User: A helical tyrosine, flanked by an acidic neighbor, marks this site on a STAS-like domain-containing protein from Pasteurella multocida. The binder is an antibody Fv, numbered sequentially along each chain.

Target: MKRKQMTNEIKIYVKDFSDDPFGRDDNDGPFNGDKFRREYLSDAFKKFDKIIVDFDGLQAFPGTSFIGSAFVGLMTIDKIPYQTILSKLEVLPKDSVYPETVKIILNTQRHLTIGRL

Starting Fv: VH: DVQLQESGPSLVKPSQTLSLTCSVTGDEGRLLTISWIRKFPGNRLEYMGYVTPFGDTDYNPSLKSRISITRDTSKNQYYLDLNSVTTEDTATYYCANLARGYWGQGTLVTVSA VL: DIVLTQSPATLSVTPGNSVSLSCRASQSVSKYLHWYQQKSHESPRLLIKFGKRLESGIPSRFSGSGSGTDFTLSINSVETEDFGMYFCQQSLKLPYTFGGGTKLEIK

Predicted starting complex, target first:
């Protein structure tokens, strides 16, 4: 009975969006953080209890502009509370720079959450 | 490993709707943006559109009035409907994830009176 | 739409010789140009992404160069298995577009 809550989990590989993502929005390039948020993350956070985002297999670090647009945009545009994002989100690979980078960017910008902090 | 396979009728009459299925196997639960591409006689390739994992679509403007791309996540299947076909829609139809270079084998659809 | 023009339309080569295939875009596609090979009755096979990145499993005799509007696919010492169609494709702007192809055939 340990899974009676019917936890919905989804795994998103960033490389299935692009293996060379970059930038904040369409002004920076076609595979940008805002587009990744809109096409993958926004609905995932609304529909699933756990969202795993796996950065494995990228050609280069996508930049803090990409990560910022993708994840901070969940708070500022999708209006998802900071604590909800933290509770649902897991970032892979665990042994990479990505989990801490995402955590730092979200924490630094947590004051941008609208509503119940 | 992810595998894509197209299925559907090989012959469709003019004015009917062409309906194809893309079945994705080898990694259940994997979220893919699936594109449909067709190759005409004479080797011209045309991007038709895509559907995102959550049902958002982009359609080539040349087809926008006639095309629908949908999905069923429970079956891991993606669908192409092309309305009001003519003989100029005769082509080999592919489903693909272009980011990773995954392509189905293609299915030839002939539109003939 | 961004038009991709490939030249030549047909290229005849004796195995062992080297060739270059051209793809020219009607406006800049930056690095967002990709090369495919397609043999008869097969699906397109991705060879090169982003103008110059050789995909896993593709022989090193294939290489790509260029950016912006002018791109080249080179095959050093063509082998008999290399004959077929070659297409470029851009992914900068929707709708995505393909070139008209270059047929590589035995001389």
């Amino acid at each position: 009975m340990k899974r009676k809550q019917m936890t919905n989990e989804i795994k998103i590989y960033v490389k299935d969006f692009s293996d060379d993502p970059f930038g904040r929005d369409d002004n920076d390039g076609p595979f940008n953080g805002d587009k990744f948020r809109r096409e993958y993350l926004s609905d995932a956070f609304k529909k699933f209890d756990k969202i795993i985002v796996d950065f494995d297999g990228l050609q280069a670090f996508p930049g803090t502009s990409f990560i910022g647009s993708a994840f901070v945009g969940l708070m500022t545009i999708d209006k998802i509370p900071y604590q909800t994002i933290l509770s649902k989100l897991e970032v892979l690979p665990k042994d990479s720079v990505y989990p801490e980078t995402v955590k730092i960017i979200l924490n630094t910008q947590r004051h941008l959450t609208i509503g119940r902090l | 490993d992810v595998q894509l396979q197209e299925s559907g009728p090989s012959l469709v009459k003019p004015s009917q709707t062409l309906s194809l299925t893309c079945s994705v196997t080898g990694d259940e639960g994997r979220l893919l943006t699936i594109s449909w591409i067709r190759k005409f006689p004479g080797n011209r390739l045309e991007y038709m559109g895509y559907v995102t994992p959550f049902g958002d679509t982009d359609y080539n403007p040349s087809l926008k009035s006639r095309i629908s791309i949908t999905r069923d996540t429970s079956k891991n299947q993606y669908y192409l409907d092309l309305n009001s076909v003519t003989t100029e829609d005769t082509a080999t139809y592919y489903c693909a994830n272009l980011a990773r270079g995954y392509w189905g084998q293609g299915t030839l659809v002939t539109v003939s009176a | 739409d961004i038009v991709l023009t490939q030249s030549p339309a047909t290229l005849s080569v004796t195995p062992g010789n080297s060739v270059s295939l051209s793809c020219r875009a009607s406006q800049s596609v930056s690095k967002y140009l990709h090369w495919y090979q397609q043999k008869s009755h097969e699906s397109p096979r991705l060879l090169i992404k982003f103008g110059k990145r050789l995909e896993s499993g593709i022989p090193s005799r294939f290489s790509g160069s260029g950016s912006g509007t002018d791109f080249t696919l080179s095959i050093n010492s063509v082998e008999t298995e290399d004959f077929g169609m070659y297409f470029c494709q851009q992914s900068l702007k929707l709708p995505y577009t393909f070139g008209g192809g270059t047929k590589l055939e035995i001389k």

Reply: Every structure and binding verdict here comes from computation, not experiment. Each trial is compared with the parent, the best design so far.

User: What about R to K at heavy-chain position 100, with Y to I at light-chain position 96? The arginine salt-bridges target D16 beside K15, and the tyrosine grazes target F31.

Reply: Predicted affinity falls sharply, and the complex cannot be placed reliably. Lysine keeps the charge, so the contacts offer no clear explanation.

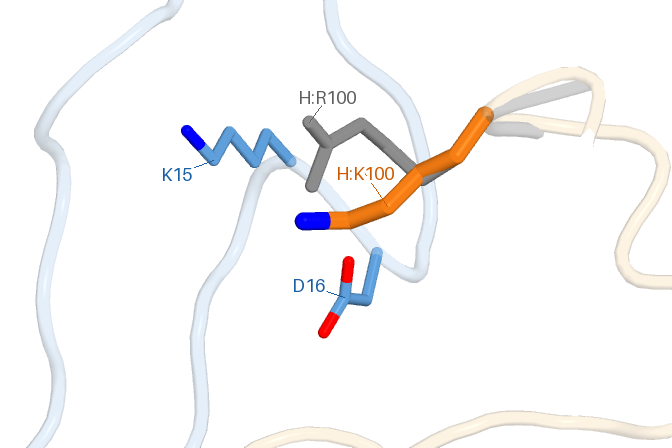
Heavy-chain R to K at position 100, overlaid on the parent's pose by target K15 and D16, with old side chain gray, new orange and target blue. Each close-up shows one of several predicted models, with close polar atoms joined by dashes; only those that persist from model to model count as bonds in the text.

User: And R to S at heavy-chain position 100, with D to I at heavy-chain position 56, where the aspartate sits near target D43?

Reply: The pair is predicted to bind far more tightly and becomes the parent. I56 lies against target E39, as does heavy-chain Y50, while S100 makes no lasting contact. Removing like-charge pairings with D43 and K15 plausibly outweighs the lost salt bridge, though neither mutation is isolated.

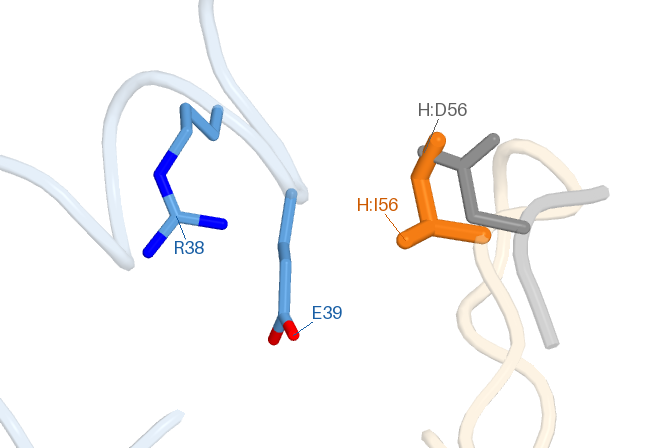
Heavy-chain D to I at position 56, with target R38 and E39.

User: Heavy-chain Y50 also hydrogen-bonds to E39. What does Y to V at position 50 do?

Reply: Predicted affinity is essentially unchanged, and the parent stays. Valine loses E39, but heavy-chain F54 gains target K47 and F48, which may compensate.

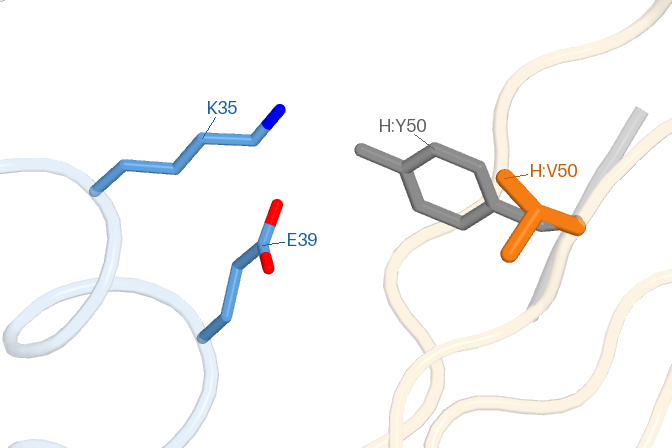
Heavy-chain Y to V at position 50, with target K35 and E39.

User: Heavy-chain R30 rests on target Y13 and salt-bridges D16; light-chain L94 brushes target K35. Suppose R to G at position 30 joins L to G at position 94?

Reply: That is computed to be highly unfavorable, with no dependable binding arrangement. Glycines remove side-chain contacts and may loosen both loops, but either mutation could be responsible.

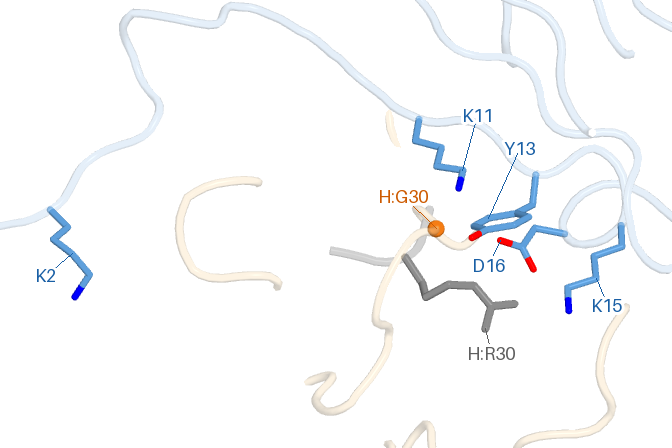
Heavy-chain R to G at position 30, with target Y13, K15 and D16.

User: In the light chain, take K to P at position 49 and S to Y at position 91. The lysine salt-bridges target D19, and the serine touches F31.

Reply: The variant is a poorer predicted binder. Y91 still meets F31, but P49 makes no stable contact. The missing salt bridge, or proline straining the framework, could account for it.

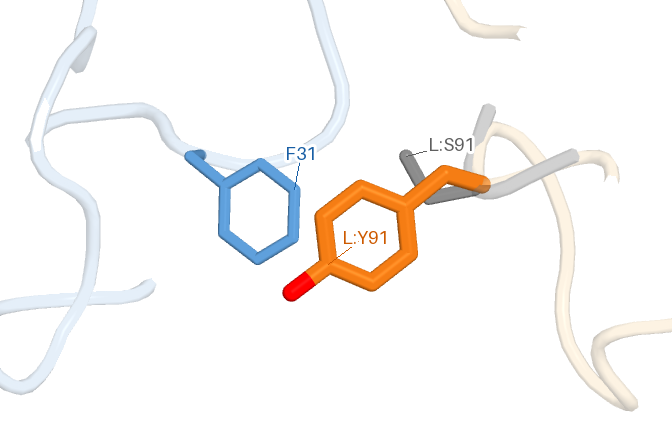
Light-chain S to Y at position 91, with target F31.

User: How about L to F at heavy-chain position 31, where leucine touches target I10 and I12?

Reply: It is expected to reduce affinity. Phenylalanine keeps I10 but loses I12, and gains elsewhere do not compensate. A flat ring may fit these branched side chains less well.

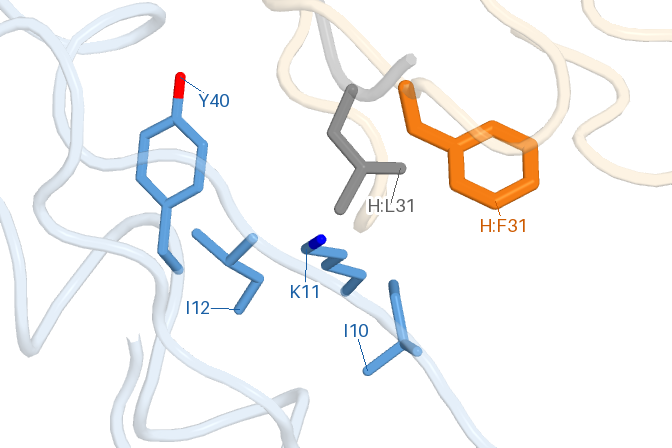
Heavy-chain L to F at position 31, with target I10, I12 and Y40.

User: Heavy-chain T52 sits against E39. What follows from T to I at position 52?

Reply: Predicted affinity drops steeply. Isoleucine still touches E39, but heavy-chain Y50 and I56 no longer nestle against it, and heavy-chain L31 loses I12. The extra bulk probably crowds its neighbors, and threonine's hydroxyl is gone.

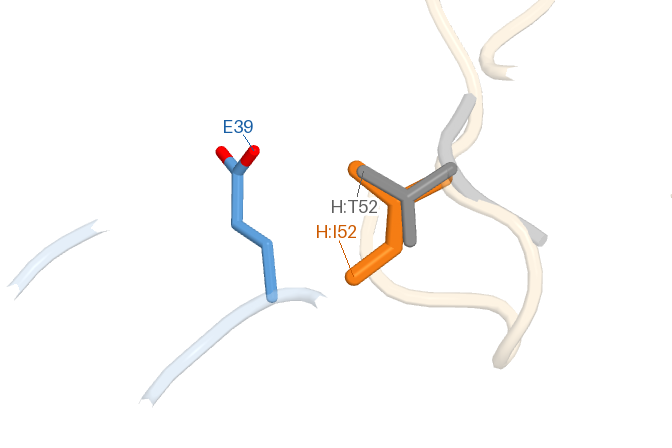
Heavy-chain T to I at position 52, with target E39.

User: Consider R to Y at heavy-chain position 30 and L to W at heavy-chain position 31, replacing the residues on Y13, D16, I10 and I12.

Reply: This design is predicted to bind much more weakly. Y30 keeps only Y13 and W31 only I10, although heavy-chain T33 gains hydrogen bonds to D16. Adjacent large rings may be too bulky here.

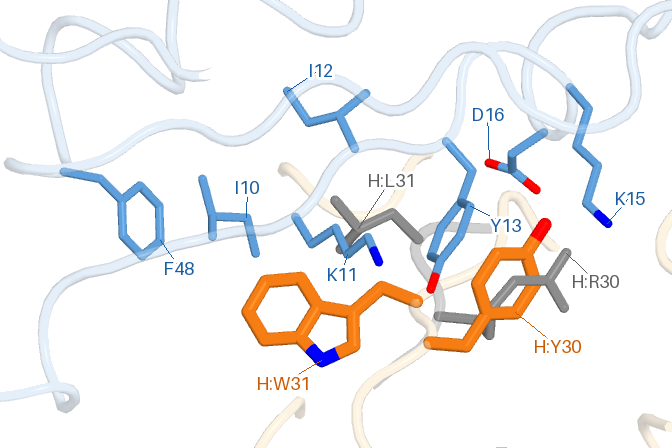
Heavy-chain R to Y at position 30 and L to W at position 31, with target I10, I12, Y13 and D16.

User: What of Y to A at heavy-chain position 50, the E39 partner, plus L to D at light-chain position 92, which leans on target P30?

Reply: Together they are computed to be strongly unfavorable. A50 loses E39, D92 only skims P30, and the binder shifts. Since valine is tolerated at 50, the cause may be alanine's smaller size, the added charge facing an acidic target, or both.

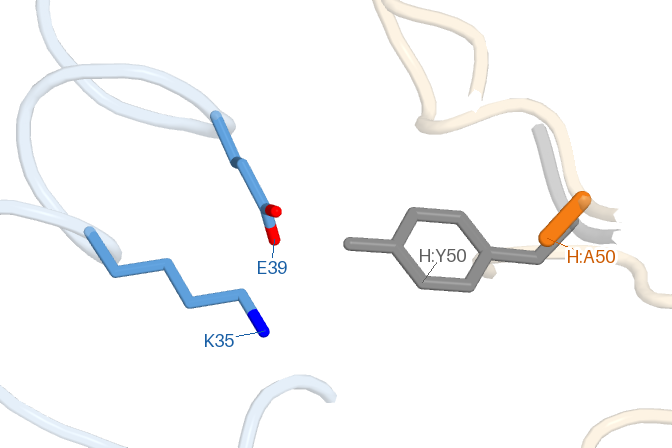
Heavy-chain Y to A at position 50, with target K35 and E39.

User: Heavy-chain F54 contacts target I10, Y40, D43 and A44. How does F to E at position 54 fare?

Reply: It is a far poorer predicted binder, and no trustworthy pose emerges. A carboxylate likely suits neither this largely hydrophobic patch nor nearby D43.

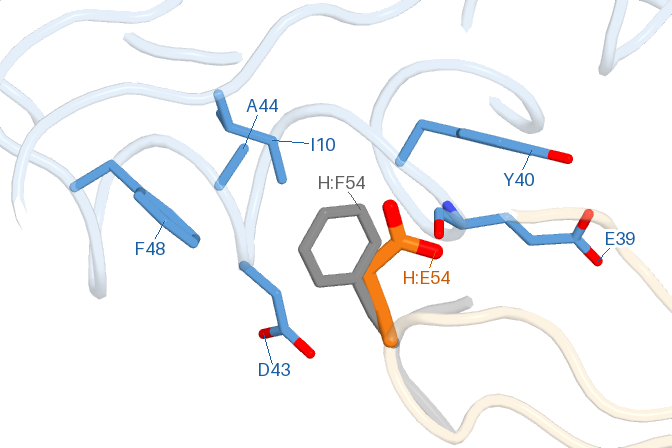
Heavy-chain F to E at position 54, overlaid on the parent's pose by target I10, Y40, D43 and A44.

User: Take L to M at heavy-chain position 31, beside I10 and I12, with Y to L at light-chain position 32, which covers target P30 and F31.

Reply: Expect a large reduction in affinity. M31 retains only I10, and L32 only P30. Losing the aromatic contact with F31 may matter, but the effects cannot be separated.

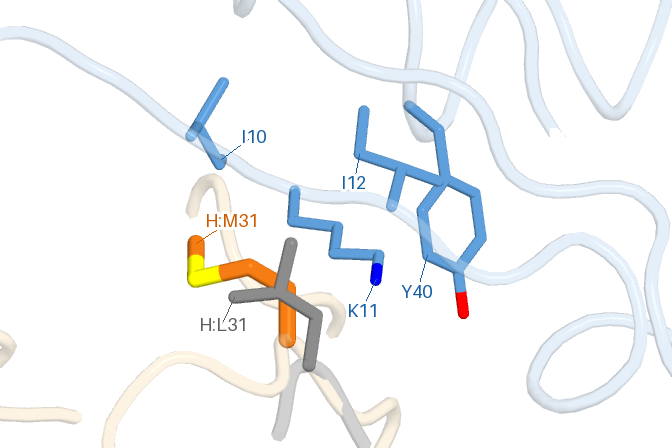
Heavy-chain L to M at position 31, with target I10 and I12.

User: In the light chain, what about L to I at position 92 and Y to D at position 96? The leucine meets P30; the tyrosine grazes F31 and K35.

Reply: Predicted affinity holds about level, so the parent is kept. I92 just brushes P30, and D96 has no persistent partner, suggesting that these contacts contribute little.

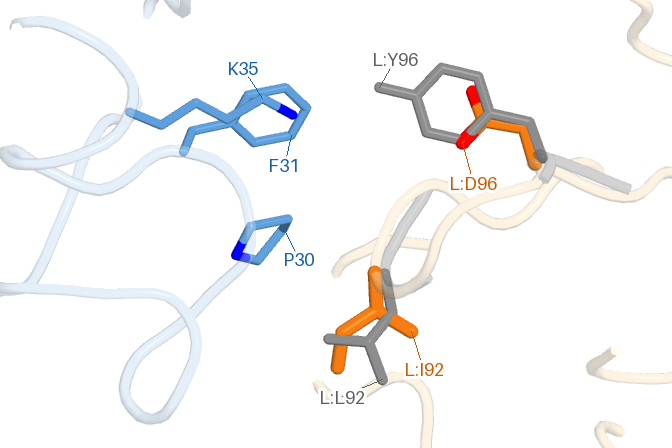
Light-chain L to I at position 92 and Y to D at position 96, with target P30, F31 and K35.

User: In the heavy chain, suppose G to L at position 29 accompanies F to Y at position 54. The glycine has no regular contact; the phenylalanine meets I10, Y40, D43 and A44.

Reply: The combination is computed to be very unfavorable. L29 skims I10, Y54 loses I10, and heavy-chain L31 loses I12, despite a new hydrogen bond from heavy-chain E28 to Y13. The hydroxyl may suit the patch poorly, or the loop may need glycine.

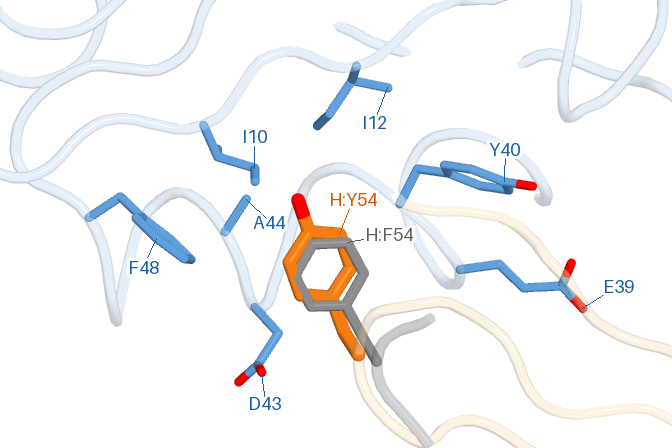
Heavy-chain F to Y at position 54, with target I10, Y40, D43 and A44.

User: And F to L at heavy-chain position 54, against that same patch?

Reply: This mutation is expected to enhance affinity and is carried forward. Leucine keeps the ring's partners and adds target L41. Heavy-chain T52 now hydrogen-bonds to the E39 backbone and touches Y40, and heavy-chain A99 reaches D16, though L31 loses I12. A smaller hydrophobic side chain probably seats more snugly.

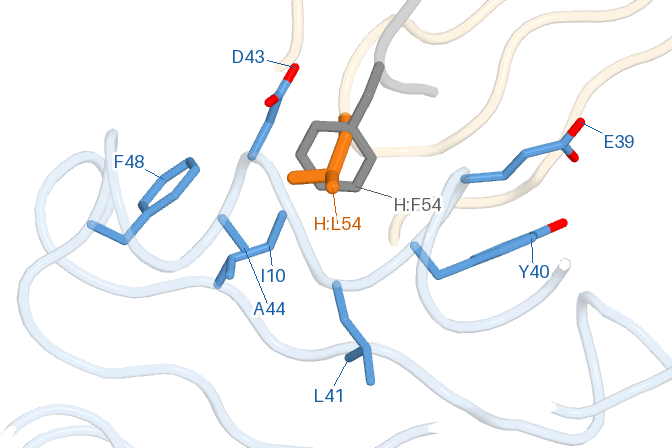
Heavy-chain F to L at position 54, with target I10, Y40, L41, D43 and A44.

User: What about R to N at heavy-chain position 30, with L to N at light-chain position 92? The arginine touches Y13 and salt-bridges D16 near K15; the leucine rests on P30.

Reply: The result is predicted to bind more tightly and becomes the parent. N30 keeps Y13 without the salt bridge, N92 only grazes P30, and heavy-chain L54 loses I10. Relief of repulsion from K15 may help, but neither mutation can be credited alone.

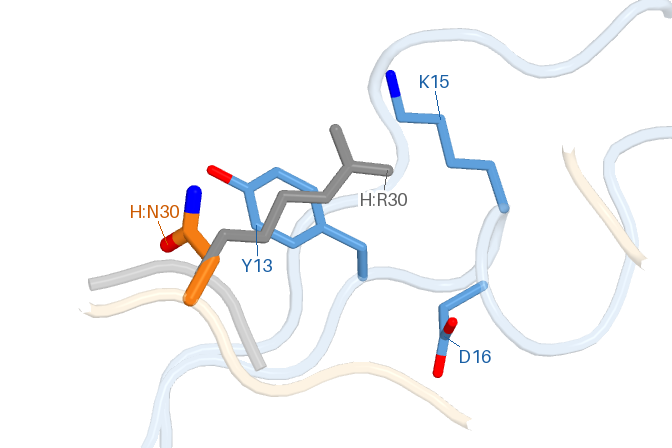
Heavy-chain R to N at position 30, with target Y13, K15 and D16.

User: Which design is best overall?

Reply: That last one, a far better predicted binder than the start, with a confidently modelled interface. It carries heavy-chain N30, L54, I56 and S100, and light-chain N92.

Final Fv: VH: DVQLQESGPSLVKPSQTLSLTCSVTGDEGNLLTISWIRKFPGNRLEYMGYVTPLGITDYNPSLKSRISITRDTSKNQYYLDLNSVTTEDTATYYCANLASGYWGQGTLVTVSA VL: DIVLTQSPATLSVTPGNSVSLSCRASQSVSKYLHWYQQKSHESPRLLIKFGKRLESGIPSRFSGSGSGTDFTLSINSVETEDFGMYFCQQSNKLPYTFGGGTKLEIK

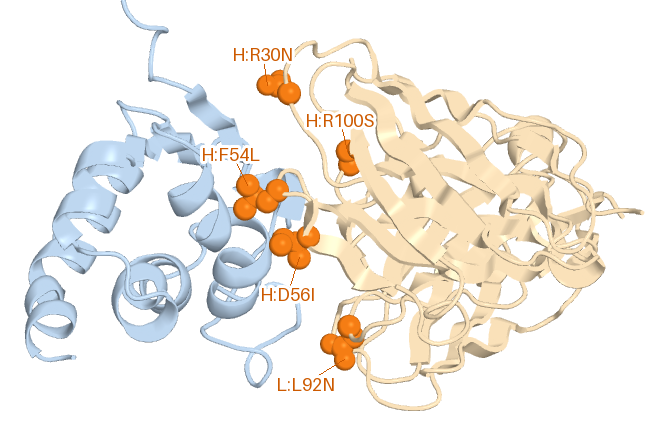
The final complex, with target pale blue, binder pale orange and side chains that differ from the start as orange spheres.

User: What does this target want from a binder?

Reply: The predictions favor a compact hydrophobic side chain at heavy-chain 54, against target Y40, L41 and A44. Around target E39, they favor threonine at heavy-chain 52 and uncharged isoleucine at 56, while 50 accepts tyrosine or valine. Near target K15 and D16, they lean toward small neutral residues at heavy-chain 30 and 100, with heavy-chain T33 and N97 hydrogen-bonding to D16.

In the light chain, the favored design keeps K31, K49 and R53 paired with target D19 and D20, and aromatic Y32 over target P30 and F31, though none is tested alone.

The predictions disfavor acid at heavy-chain 54, isoleucine in place of heavy-chain T52, and aromatic replacements for heavy-chain L31. A salt bridge with a like charge beside it may not be worth keeping.